Scientist: The target is a DUF3263 domain-containing protein from an unclassified Rhodococcus, possibly just one domain of it, and the binder is a nanobody.

The target sequence: MRNSTEDAMLLDFAAQWEPYGGPEASEIFLRFGIGRGEFRARVHRALIRTGAVDMDINVYRSLLRYATG

The starting nanobody: QVQLVESGGGSVQAGGSLRLSCAASGSTSSINSLGWFRQAPGKEREGVAALLVASGITYYADSVKGRFTVSLDNAKNTVYLQMNSLKPEDTALYYCAALARISGTNSSRLTIVYWGQGTQVTVSA

The predicted pose of the binder on its target:
Amino acid sequence: MRNSTEDAMLLDFAAQWEPYGGPEASEIFLRFGIGRGEFRARVHRALIRTGAVDMDINVYRSLLRYATG
Amino acid sequence: QVQLVESGGGSVQAGGSLRLSCAASGSTSSINSLGWFRQAPGKEREGVAALLVASGITYYADSVKGRFTVSLDNAKNTVYLQMNSLKPEDTALYYCAALARISGTNSSRLTIVYWGQGTQVTVSA
Repeated sequence: MRNSTEDAMLLDFAAQWEPYGGPEASEIFLRFGIGRGEFRARVHRALIRTGAVDMDINVYRSLLRYATG
Repeated sequence: QVQLVESGGGSVQAGGSLRLSCAASGSTSSINSLGWFRQAPGKEREGVAALLVASGITYYADSVKGRFTVSLDNAKNTVYLQMNSLKPEDTALYYCAALARISGTNSSRLTIVYWGQGTQVTVSA
């Protein structure tokens, strides 16, 4: 079951790696226990659920492209 | 810097068990997560199990759930992988990995993955 705390952790991690093209698969697994595809799907859902609250709009748009691309 | 040394690999018949160990040294207080990956010939390296150091939360690949257990002995800075009910499909080179914080004057990078040398597990039918 996901909650707002999980969304925040997920988005913080994604945002930290956004300037570098996103996190590597090994980091994703060690942090969340999932694959790259599932990570992108979870980032997408978290962005829709939270919007750009407390996030630079350009980072938000970049993460949305990462998650849906 | 973090160094990882695996041990415990070997050959076993299907249905058997093995326990892998990975001793971490160096800047071990920087480690956020410890885990195990594996790579069989001709296949991509895949995550097997991971453990978050602060919370104790564990994750497993679907293919190993119920058969493998990851655990940590904090006093020894050693992570283990107990592998039960082994199948020939588990044959692979197993790597220990650590997700660690990066310290220094350049804060643009937050974490890095350190890898061990790998230990071979061979499961015969």

Where is the site?

Colleague: It is a mostly helical patch around target residues 13 to 33. Initially, target Leu30 sits among binder Ser33, Phe37, Ala50, Ala97, Leu99 and Val113, numbered sequentially along the chain. All the structures and outcomes here are computed predictions about the interface, and none is a measurement.

Scientist: What does L99Y/V113S do in the binder's CDR3?

Colleague: Computed binding goes down sharply. Tyr99 keeps the leucine's contacts with target Glu27, Leu30 and Arg31 and adds Phe13. Ser113 hydrogen-bonds to Glu27 but gives up the valine's packing against Glu27 and Leu30. Uncovering the leucine may be costly, or the tyrosine may fit poorly.

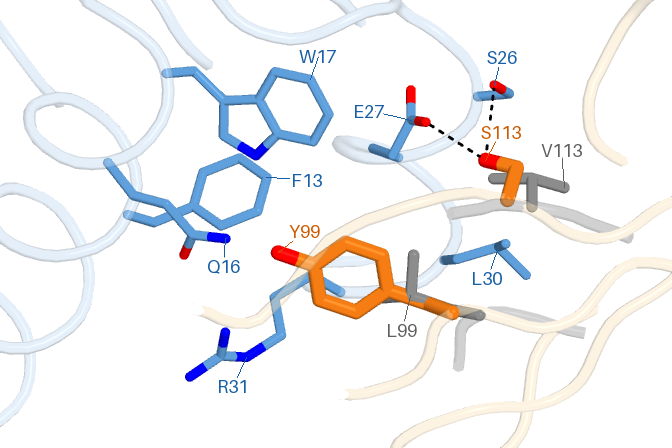
L99Y/V113S near target Phe13, Glu27, Leu30 and Arg31, with old side chains gray, new ones orange and target residues blue. Here and below, any dashes link polar atoms that lie close in one sampled model; the discussion ignores those that don't recur across predictions.

Scientist: And L99F/L110R, also in CDR3?

Colleague: Predicted binding is weaker. Phe99 reaches target Phe13 but lets go of Arg31, while Arg110 only grazes target Gln16, which Leu110 rested against. Binder Ser33 also loses its packing with target Leu30. Either mutation could be responsible.

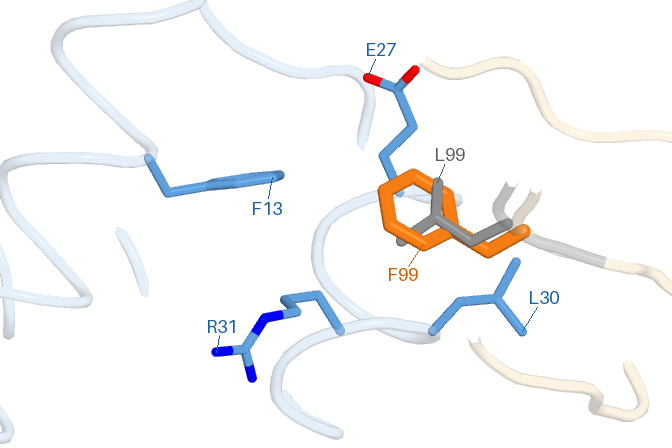
L99F with target Phe13, Glu27, Leu30 and Arg31.

Scientist: How does S33F/L110F fare?

Colleague: It comes out far behind in the prediction. Ser33, in CDR1, hydrogen-bonds to the backbone of target Leu30. Phenylalanine lies against Leu30 and Arg31 but has no polar group to make that bond. Phe110 hardly meets target Gln16, so both positions give something up.

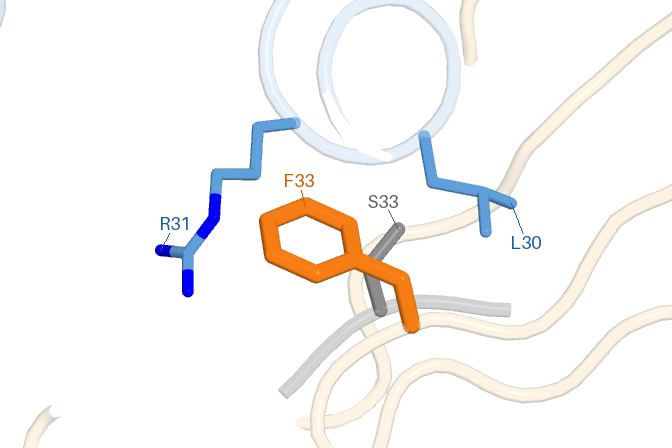
S33F beside target Leu30 and Arg31.

Scientist: What about T111Q in CDR3?

Colleague: Predicted affinity is higher, and this variant becomes the baseline. Threonine only brushed target Trp17 and Glu27, whereas glutamine hydrogen-bonds to Gln16 and lies against Trp17. Its longer reach and amide tip seem to suit these polar and aromatic neighbours. Binder Leu99 also trades target Arg31 for Phe13 and Trp17, more natural partners for a leucine.

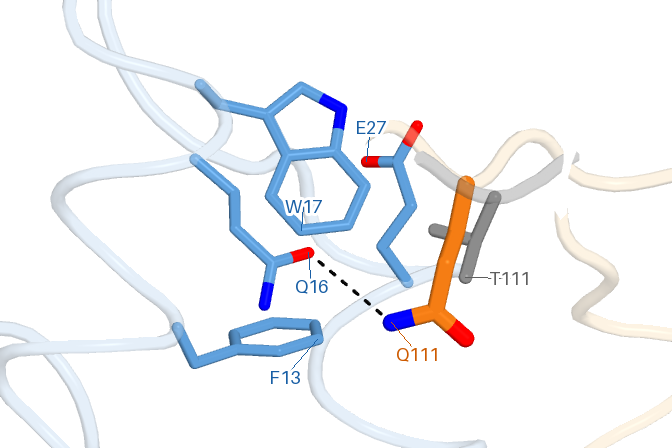
T111Q with target Phe13, Gln16, Trp17 and Glu27.

Scientist: From that baseline, what happens with L110T/Q111T?

Colleague: Computed binding goes down. Thr111 hydrogen-bonds to target Glu27 and Arg31 in place of the glutamine's contacts with Gln16 and Trp17, and position 110 is marginal before and after. Binder Leu99 swaps target Phe13 for Arg31, binder Ala97 leaves Leu30, and binder Leu52 leaves Arg31. The new hydrogen bonds apparently don't repay those losses.

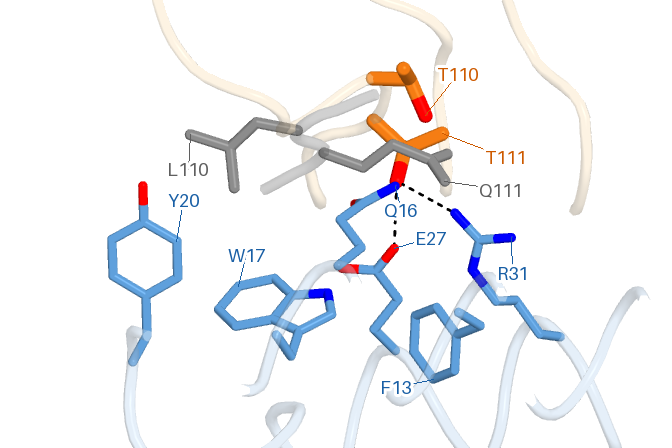
L110T/Q111T with target Phe13, Gln16, Trp17, Tyr20, Glu27 and Arg31.

Scientist: And N32L/L52K, in CDR1 and CDR2?

Colleague: That pair is expected to hurt. Neither residue at 32 engages the target consistently. Leu52 rested against target Arg31, and lysine puts a positive charge close to that positive side chain, so repulsion is a likely contributor. Binder Leu99 also shifts from target Phe13 and Trp17 to Arg31, and binder Ala97 loses Leu30.

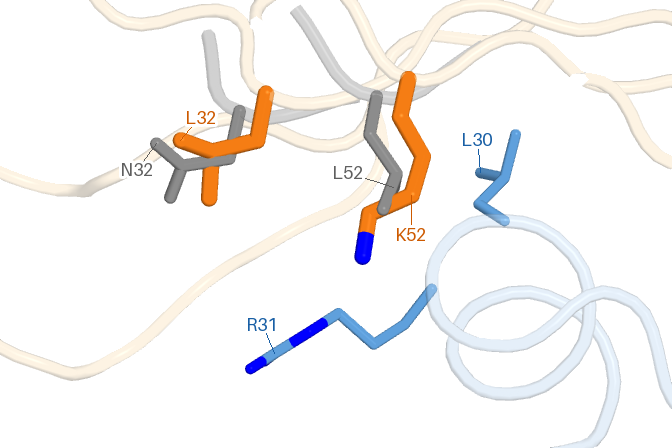
N32L/L52K with target Leu30 and Arg31.

Scientist: What does L34Y/L110H give?

Colleague: Lower predicted affinity. Tyr34, in CDR1, skims target Leu30 as the leucine did, and His110 loses even the faint contact with target Gln16 and Tyr20. The effects seem largely indirect: binder Ala50, Leu52 and Leu99 lose target Leu30, Arg31 and Phe13 respectively, although Arg31 gains contact with Leu99 and a backbone hydrogen bond from binder Ser108.

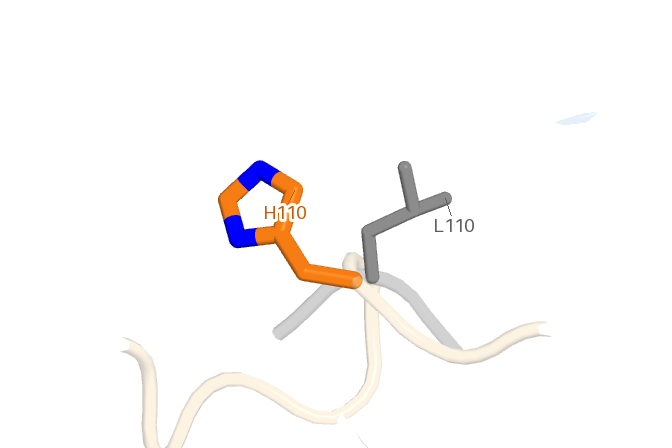
L110H, with the old binder laid onto the new pose and no target residue close enough to draw.

Scientist: How about L34V/A50W?

Colleague: It falls far behind in the prediction, which cannot place the binder reliably. Leu34 was peripheral, but Ala50 in CDR2 sat against target Phe29 and Leu30. Tryptophan may be too large for that space, though the pair alone doesn't establish this.

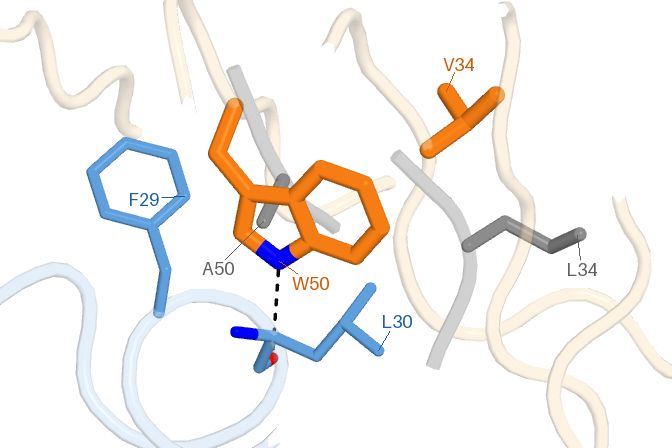
L34V/A50W with target Phe29 and Leu30.

Scientist: What comes of R109L in CDR3?

Colleague: Computed binding is essentially unchanged, so the baseline stays. Leucine settles against target Gln16, which arginine only grazed, but the added contact brings no clear benefit.

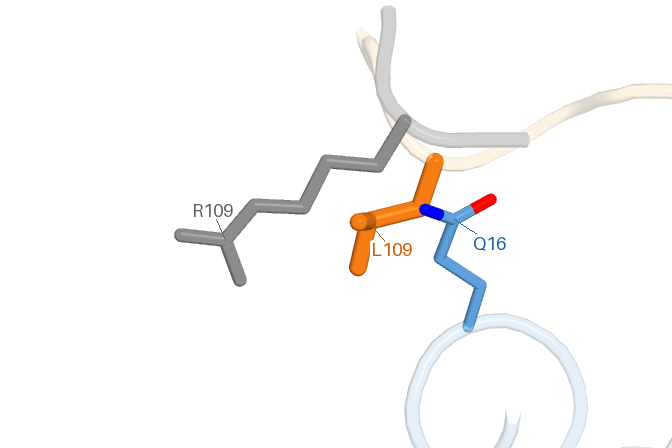
R109L beside target Gln16.

Scientist: And A98L/L99I, in the same loop?

Colleague: Predicted binding is much weaker. Leu98 hardly reaches target Leu30, like the alanine before it. Ile99 keeps target Glu27 and Leu30 but exchanges Phe13 and Trp17 for Arg31. Binder Gln111 likewise abandons Gln16 and Trp17 to hydrogen-bond with Arg31, and binder Ala97 loses Leu30. Isoleucine's branch near the backbone or the extra bulk at 98 could be reshaping the loop.

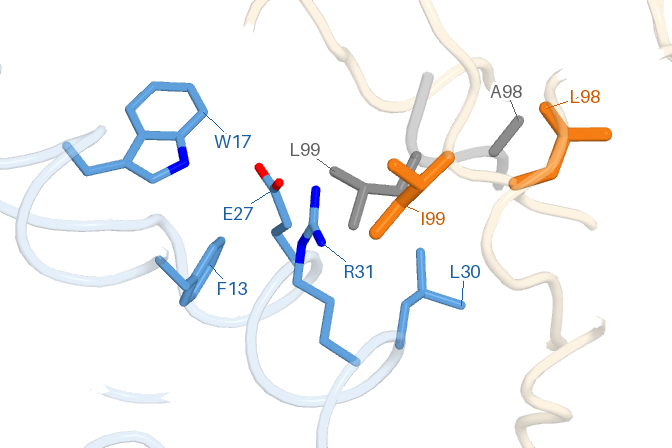
A98L/L99I with target Phe13, Trp17, Glu27, Leu30 and Arg31.

Scientist: What is the result of S33T/A98G?

Colleague: Computed binding drops steeply, and no trustworthy pose emerges. Threonine's extra methyl might crowd the spot where serine bonded to the backbone of target Leu30. Glycine might loosen CDR3, though Ala98 made little contact itself. Without a pose, both ideas are conjecture.

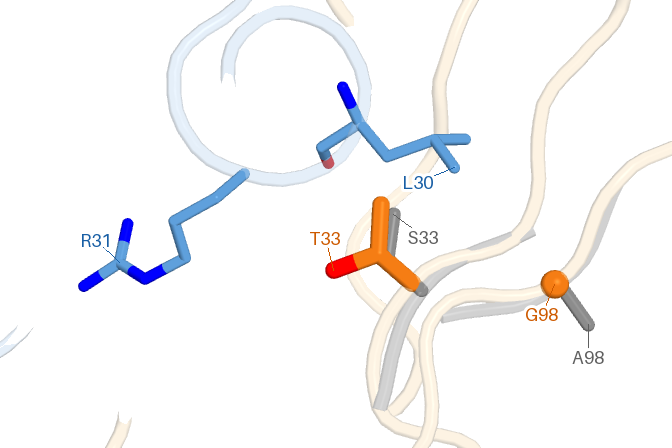
S33T/A98G laid onto the earlier design's pose, with target Leu30 and Arg31.

Scientist: Where does S33Y/Y59F come out?

Colleague: Far behind in the prediction, with the binder docked differently. Tyr33 lies against target Ala25, Ser26 and Phe29 and hydrogen-bonds to the Ser26 backbone, where serine had engaged Leu30. Position 59, in CDR2, moves from target Phe32 and Gly33 to Ser26. A large ring at 33 may not fit the original arrangement, but the lost hydroxyl at 59 could matter too.

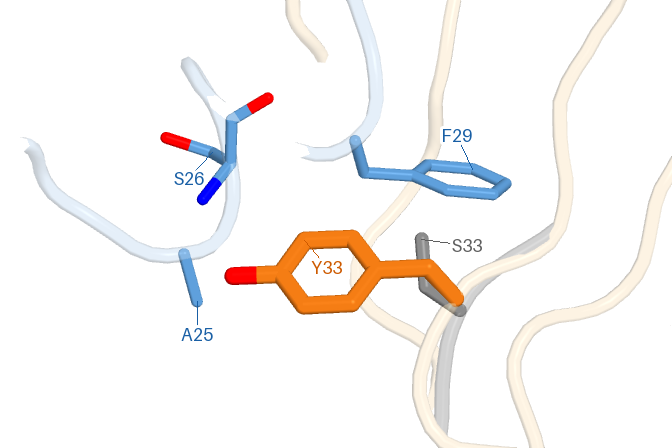
S33Y with target Ala25, Ser26 and Phe29, the old binder laid onto the new pose.

Scientist: What does R109Q do?

Colleague: Predicted affinity stays about level, and the baseline is kept. Glutamine skims target Gln16 as arginine did, and binder Leu99 loses target Trp17 at no evident cost. With leucine also tolerated, the positive charge at 109 looks dispensable.

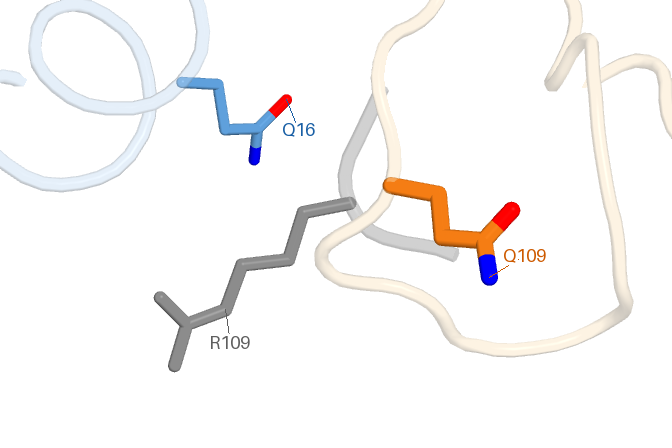
R109Q beside target Gln16.

Scientist: And S33F/L99Y together?

Colleague: They are expected to hurt badly, and the binder's placement becomes uncertain. Ser33 and Leu99 both touched target Leu30 in the baseline, so two rings may overcrowd it. Each mutation appeared in an earlier unfavorable pair, but neither is seen alone.

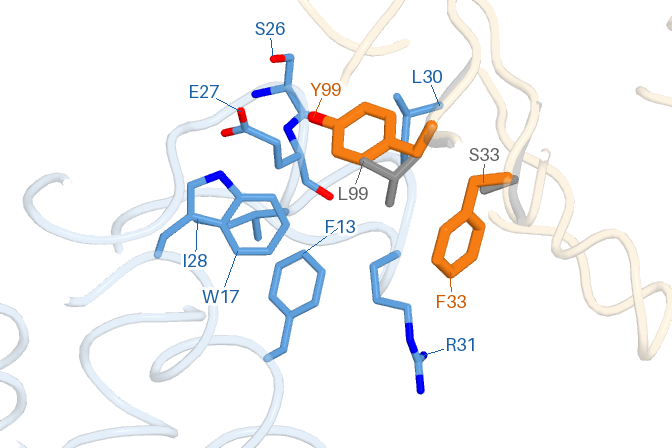
S33F/L99Y laid onto the earlier design's pose, with target residues including Phe13, Trp17, Glu27, Leu30 and Arg31.

Scientist: What about L34V by itself?

Colleague: Computed binding hardly moves, so it isn't carried forward. Valine brushes target Leu30 as leucine did, while binder Ser33 loses its packing there. This points to the tryptophan as the main problem in L34V/A50W.

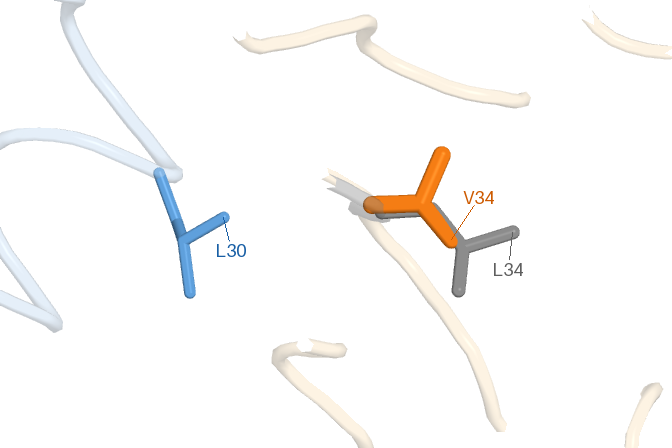
L34V beside target Leu30.

Scientist: How does S33N/S108D do?

Colleague: It comes out ahead in the prediction and becomes the baseline. Asn33 stays against target Leu30 without the serine's backbone hydrogen bond, so that bond isn't indispensable. In CDR3, Ser108 had no lasting contact, while Asp108 forms a backbone hydrogen bond with target Tyr20. That may anchor the loop, but it doesn't show that the negative charge matters, and neither mutation can be credited separately.

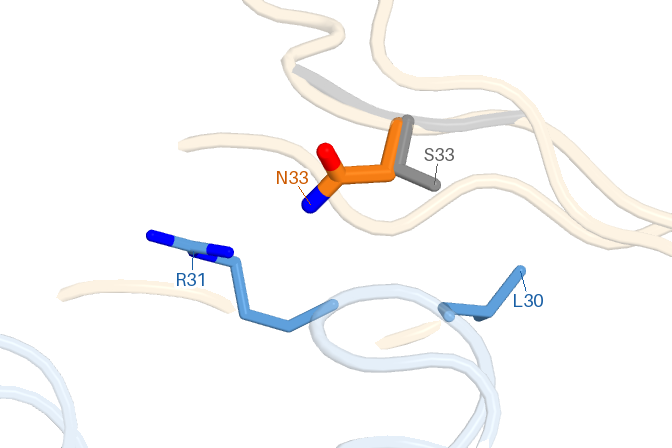
S33N beside target Leu30 and Arg31.

Scientist: Which design is best overall?

Colleague: The one carrying S33N/S108D/T111Q. Its predicted binding is stronger than the starting nanobody's, and its interface is modelled with confidence.

Its sequence: QVQLVESGGGSVQAGGSLRLSCAASGSTSSINNLGWFRQAPGKEREGVAALLVASGITYYADSVKGRFTVSLDNAKNTVYLQMNSLKPEDTALYYCAALARISGTNSDRLQIVYWGQGTQVTVSA

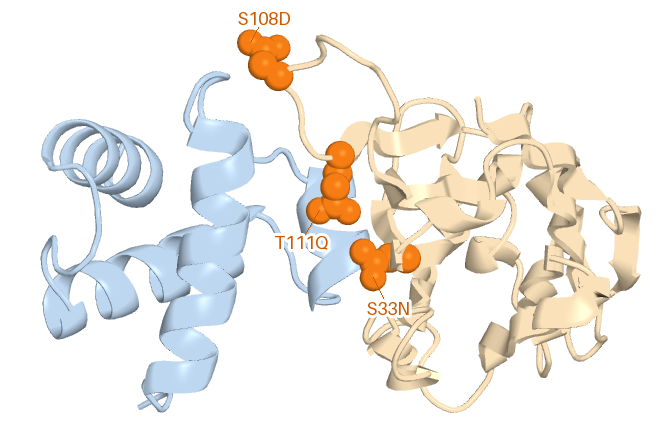
The whole final complex, with the target pale blue, the binder pale orange and side chains that differ from the start as orange spheres.

Scientist: So what does this target want from a binder?

Colleague: The predictions favor a snug, mostly nonpolar pocket for target Leu30, built from binder Asn33, Phe37, Ala50, Ala97, Leu99 and Val113, with compact side chains at 33 and 50. Around it, binder aromatics cover the surface: Phe37 and Trp115 at target Ser26, and Tyr59 at target Phe32 and Gly33.

In CDR3, they favor leucine at 99 against target Phe13 and Trp17, and the long, polar glutamine at 111 against Gln16 and Trp17, the only gain traced to a single mutation. Asp108 and Arg109 meet target Tyr20, and Leu110 meets Gln16. Position 109 looks permissive, and 34 accepts valine.

They disfavor large rings at 33 or 50, a positive charge at 52 beside target Arg31, and replacements at 98, 99 or 110, though all those warnings come from paired mutations. Extra hydrogen bonds to target Glu27 or Arg31 are not expected to help when they come at the cost of packing against Leu30 or the target's aromatic residues.